# Side-chain swaps in a nanobody designed against FabG

The target is the 3-oxoacyl-[acyl-carrier-protein] reductase FabG from the Klebsiella/Raoultella group.

Target sequence: MSFQHKVAIVTGSTAGIGEVVAEQLHQAGARVIVVGRSREQAERKAKSLSADGRTAAGIACDVSQPEQVRRMIDEVVSRFGRLDLCG

Starting nanobody, numbered sequentially along the chain: QVQLVESGGGSVQAGGSLRLSCAASGSISSFSSMGWYRQAPGKQRELVAAIFSDGNTRYADFVKGRFTISRDNAKNTVYLQMNSLKPEDTAVYYCKATEERDPGSFEVYHYWGQGTQVTVSS

Here is the predicted structure of the unmutated complex.
């Protein structure tokens, strides 16, 4: 399976295991959406992966709330027009 | 320059059906997605349905199985079949396409149609 140019949402990716998954997917060529409850932390992590924002972006989402998850997915579709992986 | 032209809007009684069409001026195979958004007076524009280049689809929760998005690549057209219409569906419906500026970049071009009015009377 090739990750090149795929768009991946990685939940819980501002720290811990999710952060490592996001970093590994990004290194494998994916565009990564970093997700956490803090917009500031998600955006900061995305910036560390991609300073110019071309291959990483941050989104705030409390994944325990289904309506926030739906809004997050809609935001990705609206802003980027593609979503391949969600984990 | 890509042009998107919507058609098929109009007035219908609650429970009725409409089929919206969005014709693109060029090949739609280059778009990463096409879709429909709607905006009612005083409300924010919201996603209704999207279809991606791989054929996968996404619908807003309020659709609840009533609408179906589809595409015909040979005609460079995307459709929205709208069944069981409710007064709450009254809005201007916009066609949207997204095209990646460069492969592998979150930078995209957004193309919008001019919109078509859908009015559902009780």
């Amino acid at each position: 399976m090739s990750f090149q140019h795929k768009v991946a949402i990685v939940t819980g990716s501002t720290a811990g295991i999710g952060e490592v998954v996001a970093e590994q997917l990004h290194q494998a060529g994916a565009r990564v959406i970093v997700v956490g409850r803090s917009r500031e932390q998600a955006e900061r992590k995305a910036k560390s992966l991609s300073a110019d924002g071309r291959t990483a972006a941050g989104i705030a989402c409390d994944v325990s709330q289904p309506e926030q998850v739906r809004r997050m997915i809609d935001e990705v579709v609206s802003r980027f027009g593609r979503l391949d992986l969600c984990g | 320059q890509v042009q998107l032209v919507e058609s098929g809007g109009g007035s219908v009684q609650a429970g009725g059906s409409l089929r919206l069409s969005c014709a693109a001026s060029g090949s739609i195979s280059s778009f990463s997605s096409m879709g429909w958004y709607r905006q009612a007076p005083g409300k924010q524009r919201e996603l209704v349905a999207a279809i991606f280049s791989d054929g996968n689809t996404r619908y807003a929760d309020f659709v609840k199985g009533r609408f179906t998005i589809s595409r015909d690549n040979a005609k460079n057209t995307v459709y929205l079949q709208m069944n069981s219409l409710k007064p709450e569906d009254t809005a201007v419906y916009y066609c949207k396409a997204t095209e990646e500026r460069d492969p592998g970049s979150f930078e995209v071009y957004h193309y919008w149609g001019q919109g078509t009015q859908v009015t559902v009377s009780s």

All structures and binding effects described here are computed predictions, not measurements.

## 1. F52D, G104Q and S105V

In the starting nanobody, the first reference, F52 rests against target V77, G81 and R82, G104 grazes the target, and S105 makes a backbone hydrogen bond to target R31. The three swaps are predicted to reduce binding sharply. No reliable pose emerges; trading an aromatic ring for a carboxylate beside a valine is one plausible cause.

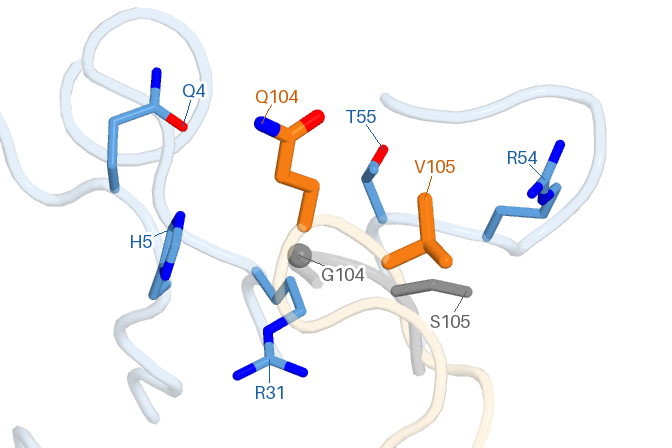
S105V and G104Q near target H5, R31 and R54, with old side chains gray, new ones orange and target residues blue. Dashes in these pictures mark polar contacts in a single prediction; a bond that most other predictions lack is treated as absent in the text.

## 2. S32H and E107N

Binder S32 hydrogen-bonds to the backbone of target G81, while E107 brushes target R54. For this variant, the predicted strength of binding shrinks greatly. The complex cannot be modelled with confidence, though histidine may be too bulky to reproduce the serine's bond.

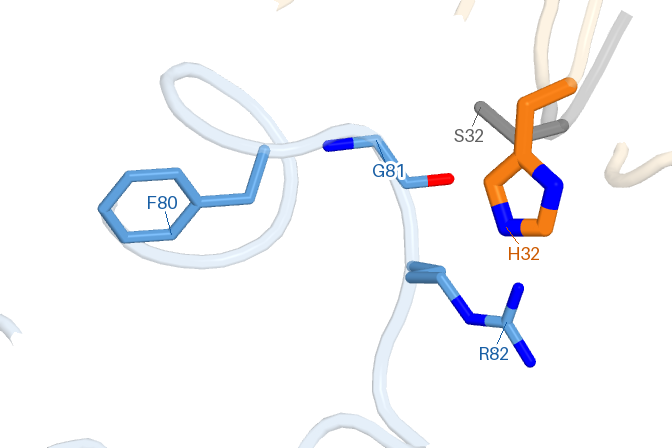
S32H beside target F80, G81 and R82.

## 3. S32V, P103S and F106H

Binder S32 bonds to target G81, and P103 skims target H5. F106, in CDR3, nestles among target V7, R31 to I33, R54 to A57, and F80. The prediction classes this variant as strongly affinity-reducing. Its placement is uncertain, but a polar imidazole probably suits that partly hydrophobic pocket poorly.

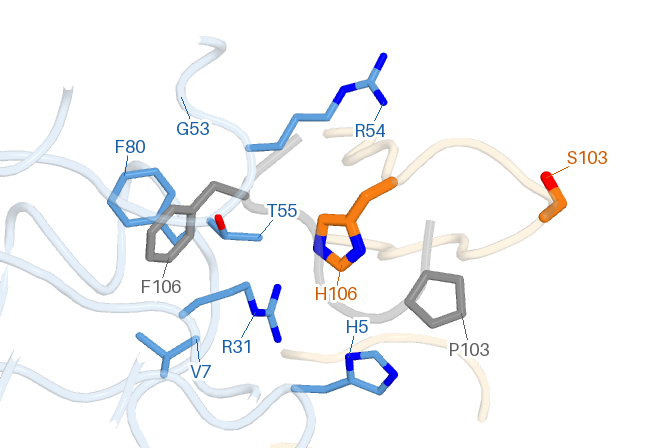
F106H and P103S, overlaid on the reference pose, near target H5, V7, R31 and F80.

## 4. T98Q and P103L

Binder T98 lies against target G81, and P103 only just reaches target H5. Computed against the reference, the outcome is strongly negative for binding. Q98 hydrogen-bonds to the backbone of target V77 and L103 meets target H5, while binder S33 loses its bond to target G81. These contacts do not readily explain so large a drop.

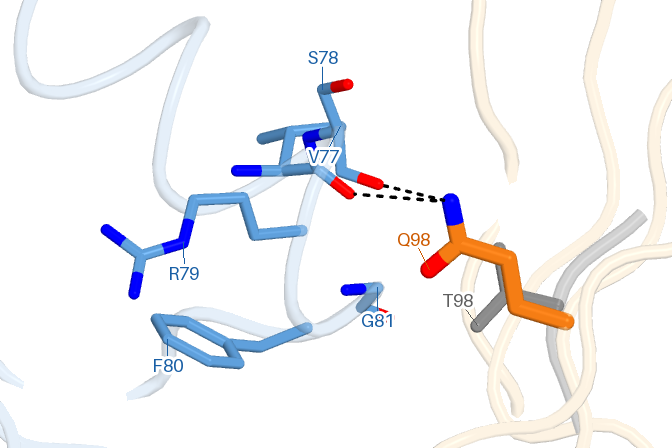
T98Q beside target V77 to G81.

## 5. R58K and V108P

Binder R58 touches target I73 and forms a salt bridge with target D74; V108 leans on target F80. The predicted change in binding is a large decrease, with no dependable pose. Lysine keeps the charge, so its shorter reach or proline's constraint on the CDR3 backbone may be responsible.

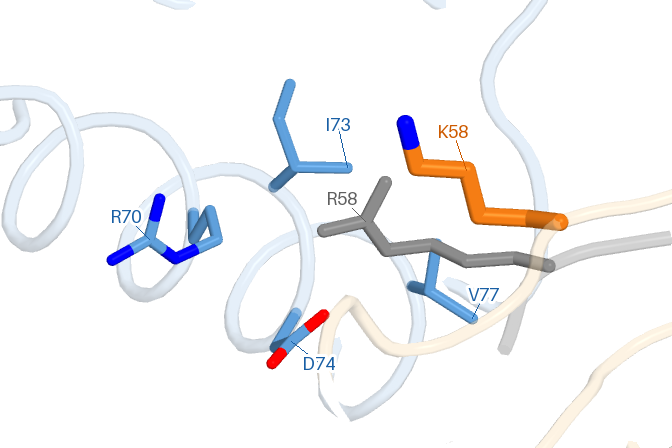
R58K near target R70, I73, D74 and V77.

## 6. P103F and F106Y

Binder P103 sits at the edge of target H5, while F106 fills its pocket and pairs backbones with target R54. These swaps are predicted to reduce binding severely. No convincing complex results. The pocket may lack room for a hydroxyl, although the added ring at 103 could also be at fault.

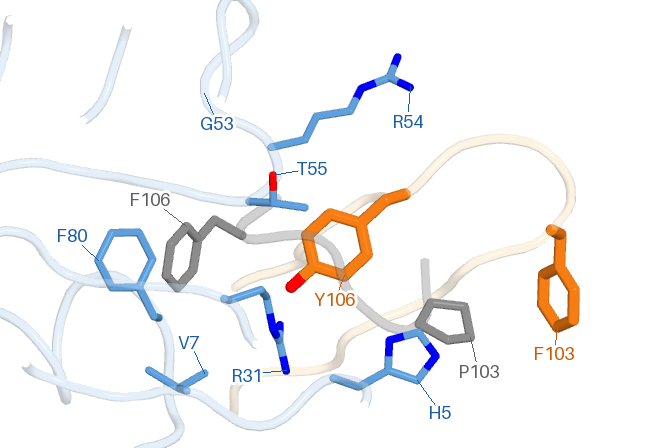
F106Y and P103F, overlaid on the reference pose, near target H5, V7, R54 and F80.

## 7. E99R and E107Y

Binder E99 has no stable target contact, and E107 lightly touches target R54. For this variant, the predicted strength of binding grows, and it becomes the reference. Y107 hydrogen-bonds to the backbone of target D52 and, along with binder S105, settles against target R54. The S33 bond disappears again, so its loss alone is unlikely to explain variant 4. The ring contacts may help, as may removing two negative charges near an arginine-rich surface, but neither swap is tested alone.

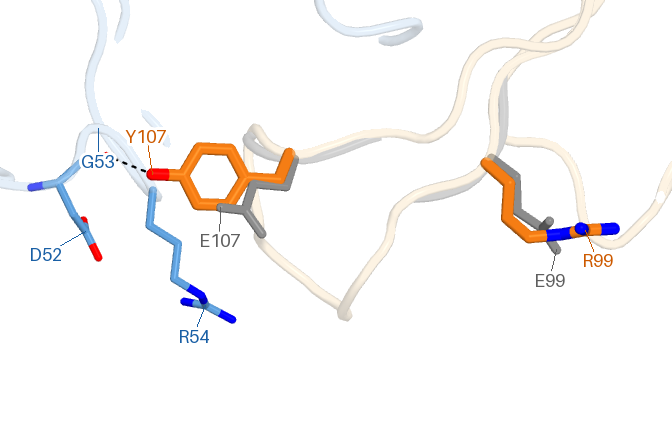
E107Y and E99R with target D52, G53 and R54.

## 8. V108P and H110E

Binder V108 and H110 rest on target F80 and R79, respectively. The variant is classed as strongly affinity-reducing in the prediction and has no trustworthy pose. Glutamate might be expected to suit an arginine, but any benefit could be outweighed by lost histidine packing or by proline distorting the loop.

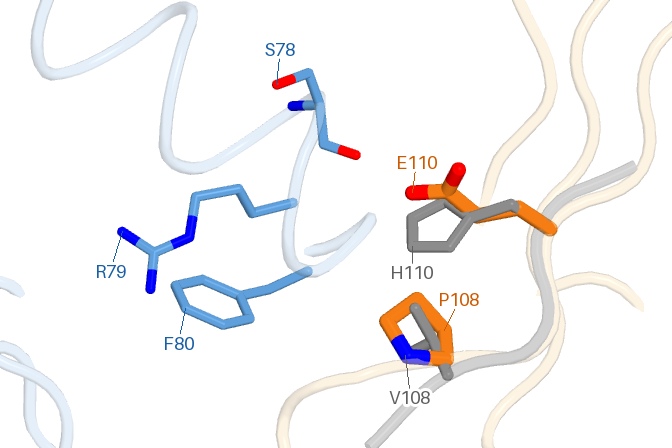
V108P and H110E, overlaid on the reference pose, beside target S78, R79 and F80.

## 9. F52L, R58H and T98M

In the reference, F52 covers target V77, G81 and R82, R58 touches target I73, and T98 meets target G81. The computed outcome is positive for binding, and all three swaps carry forward. L52 keeps only target V77, but H58 adds that valine and a hydrogen bond to target D74, and M98 spreads across target R79 to G81. Binder Y37, L47 and S53 also gain contacts with target S78, V77 and R82, respectively. Broader coverage of the helix probably accounts for the joint gain.

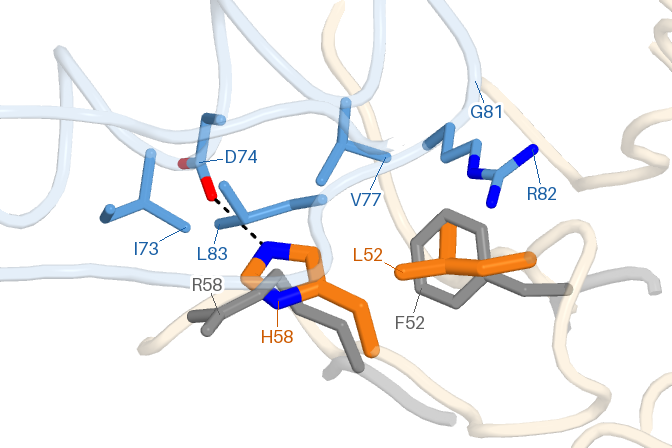
R58H and F52L near target I73, D74, V77 and G81.

## 10. S32A, A50L and V108P

These binder residues make only glancing contacts: S32 with target G81, A50 with target V77, and V108 with target R79 and F80. The modelled change in binding is a large decrease. L50 now presses on target V77, P108 and Y107 meet target F80, and S33 regains its bond. However, binder L47, S53 and M98 each lose a contact, suggesting that the new packing displaces a better arrangement.

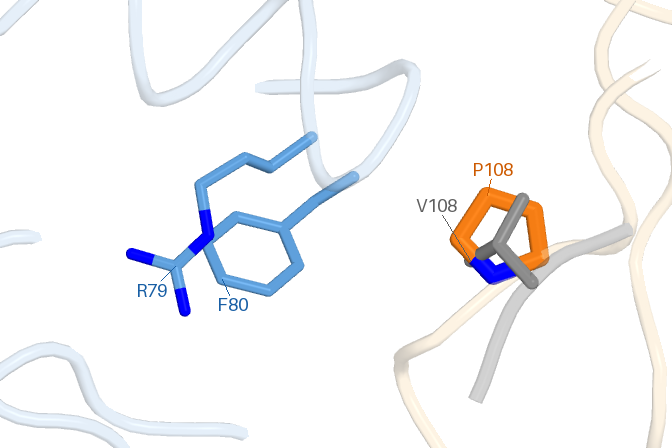
V108P beside target R79 and F80.

## 11. S33R, M98F and Y107H

Binder S33 abuts target G81, M98 spans target R79 to G81, and Y107 engages target D52 and R54. Together the swaps are predicted to reduce binding greatly. The pose is unresolved; two bulkier residues may crowd target G81, and histidine may fall short of the tyrosine's bonding partner.

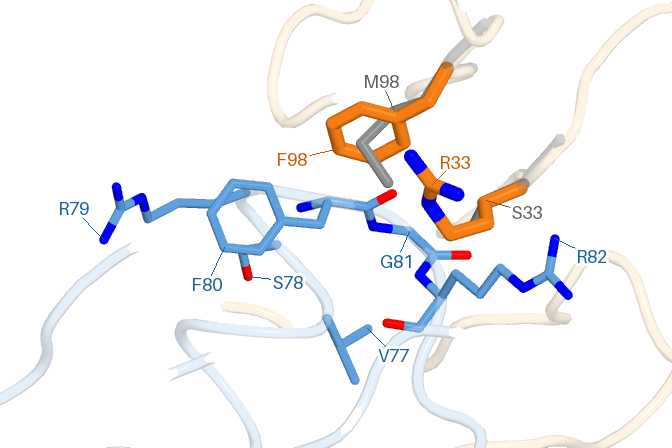
M98F and S33R, overlaid on the reference pose, beside target V77 to R82.

## 12. D54G, E100R and D102R

Binder D54 lies near the like-charged target D84, E100 forms a salt bridge with target R31, and D102 grazes target R54. For this variant, the expected strength of binding shrinks drastically. No reliable geometry is available, but arginines facing arginines plausibly cost more than removing the acidic repulsion saves.

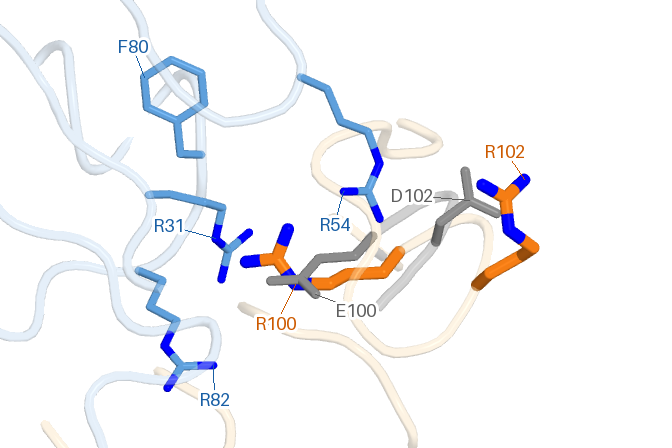
E100R and D102R, overlaid on the reference pose, near target R31, R54 and R82.

## 13. S32D and D102F

Binder S32 and D102 make faint contact with target G81 and R54, respectively. The predicted classification is affinity-reducing. D32 finds no steady partner, and F102 still only skims target R54, which loses its hydrogen bond with binder P103 and its packing with S105. The cost may therefore come from a shift in the neighbouring loop.

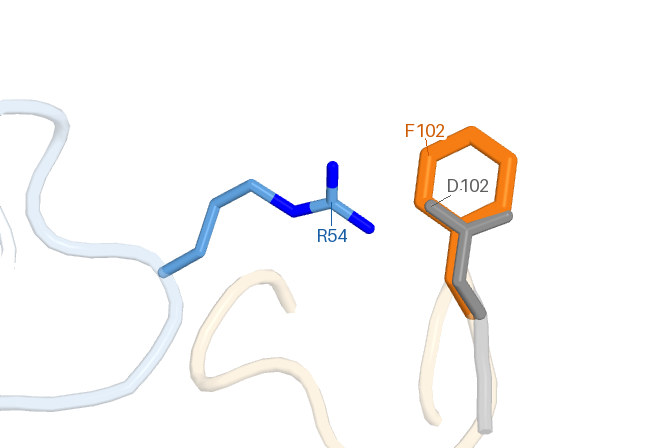
D102F beside target R54.

## 14. L52Y and S53N

In CDR2, L52 sits against target V77 and S53 against target R82. Computed against the reference, the outcome is positive for binding, and this variant takes its place. Y52 lies over target G81 and R82 and hydrogen-bonds to the backbone of target L83. Target R82 also gains a hydrogen bond with N53 and a salt bridge with binder D54. The S33 bond returns, and Y107 reaches target G53. This richer polar network probably underlies the pair's benefit.

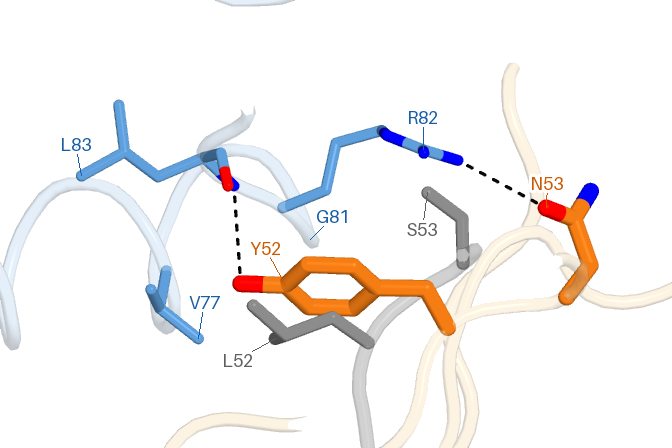
L52Y and S53N near target V77, G81, R82 and L83.

## 15. D102L, P103I and F106E

Target R54 now forms a salt bridge with binder D102 and a hydrogen bond with the backbone of P103, while F106 occupies its pocket. The predicted change in binding is a steep decrease, without a credible pose. Burying a carboxylate and removing a salt bridge are both likely penalties.

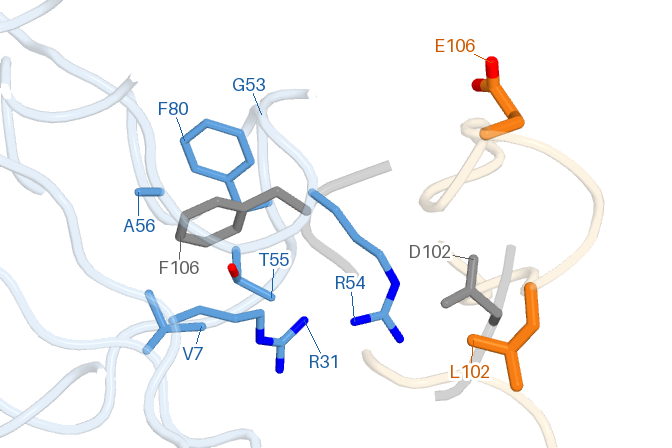
F106E and D102L, overlaid on the reference pose, near target V7, R31, R54 and F80.

## 16. D102N, S105L and F106I

Binder D102, S105 and the pocket residue F106 all contact target R54, and S105 also bonds to target R31. The swaps are predicted to reduce binding heavily. The new contacts are uncertain, but asparagine lacks the charge for a salt bridge, and branched isoleucine may not fill a space that suits a flat ring.

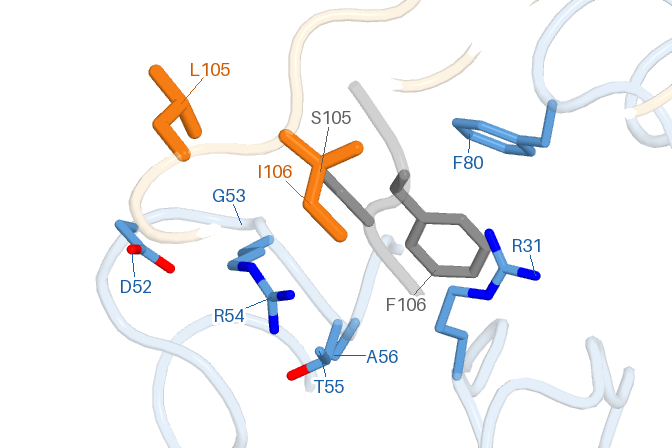
F106I and S105L, overlaid on the reference pose, near target R31, R54, A56 and F80.

## 17. K96Q and V108I

Binder K96 hydrogen-bonds to the backbone of target S78, and V108 brushes target R79 and F80. The modelling classes this variant as affinity-reducing. I108 meets target F80 more fully, but Q96 has no lasting contact and Y107 leaves target G53. The extra packing apparently fails to repay those losses.

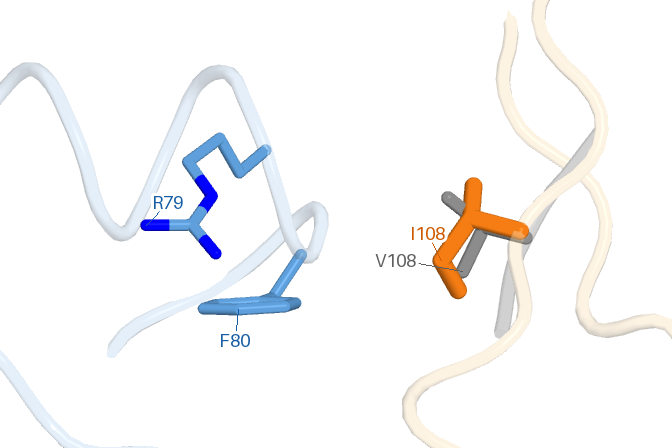
V108I beside target R79 and F80.

## 18. P103R and S105R

The backbones of binder P103 and S105 bond to target R54 and R31, respectively, and S105 also rests on target R54. The computed outcome against the reference is strongly negative for binding. No firm pose is found, possibly because two long cationic side chains are repelled by these target arginines.

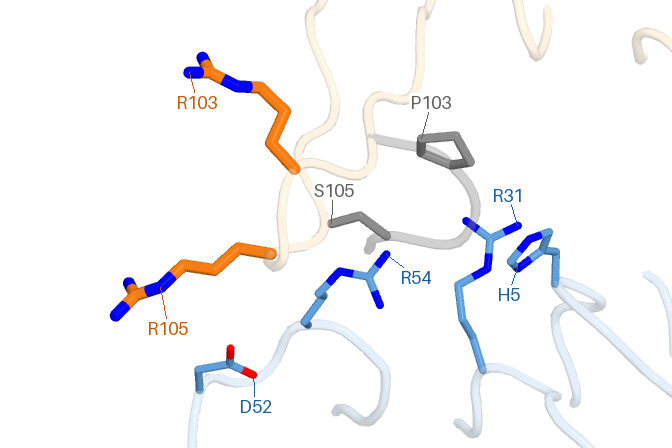
S105R and P103R, overlaid on the reference pose, near target H5, R31 and R54.

## The resulting design and the target's preferences

The best design is variant 14, which carries F52Y, S53N, R58H, T98M, E99R and E107Y relative to the start. It is predicted to bind far better than the starting nanobody, and its interface is modelled with confidence.

Final sequence: QVQLVESGGGSVQAGGSLRLSCAASGSISSFSSMGWYRQAPGKQRELVAAIYNDGNTHYADFVKGRFTISRDNAKNTVYLQMNSLKPEDTAVYYCKAMRERDPGSFYVYHYWGQGTQVTVSS

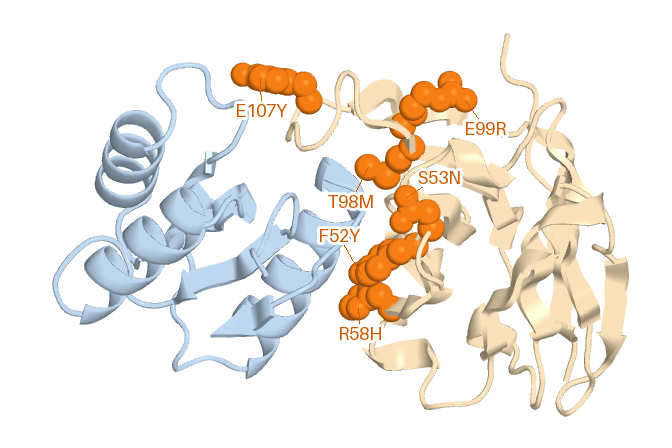
The final complex, with the target pale blue, the binder pale orange and side chains that differ from the start as orange spheres.

Because every variant combines swaps, preferences at single positions remain inferences. In CDR3, the predictions favor phenylalanine at 106, in the pocket lined by target V7, I33 and F80; every variant replacing it fares far worse. Around it they favor tyrosine at 107, acidic residues at 100 and 102 facing target R31 and R54, and retention of P103 and S105.

Along the target helix and the loop that follows, the predictions favor histidine at binder position 58, lysine at 96 and flexible methionine at 98. Target G81 to L83 is best met by a small serine at 33 and by hydrogen-bonding tyrosine and asparagine at 52 and 53. They disfavor positive charges directly facing target R31 and R54, proline at 108, and added bulk that gains one contact while dislodging others.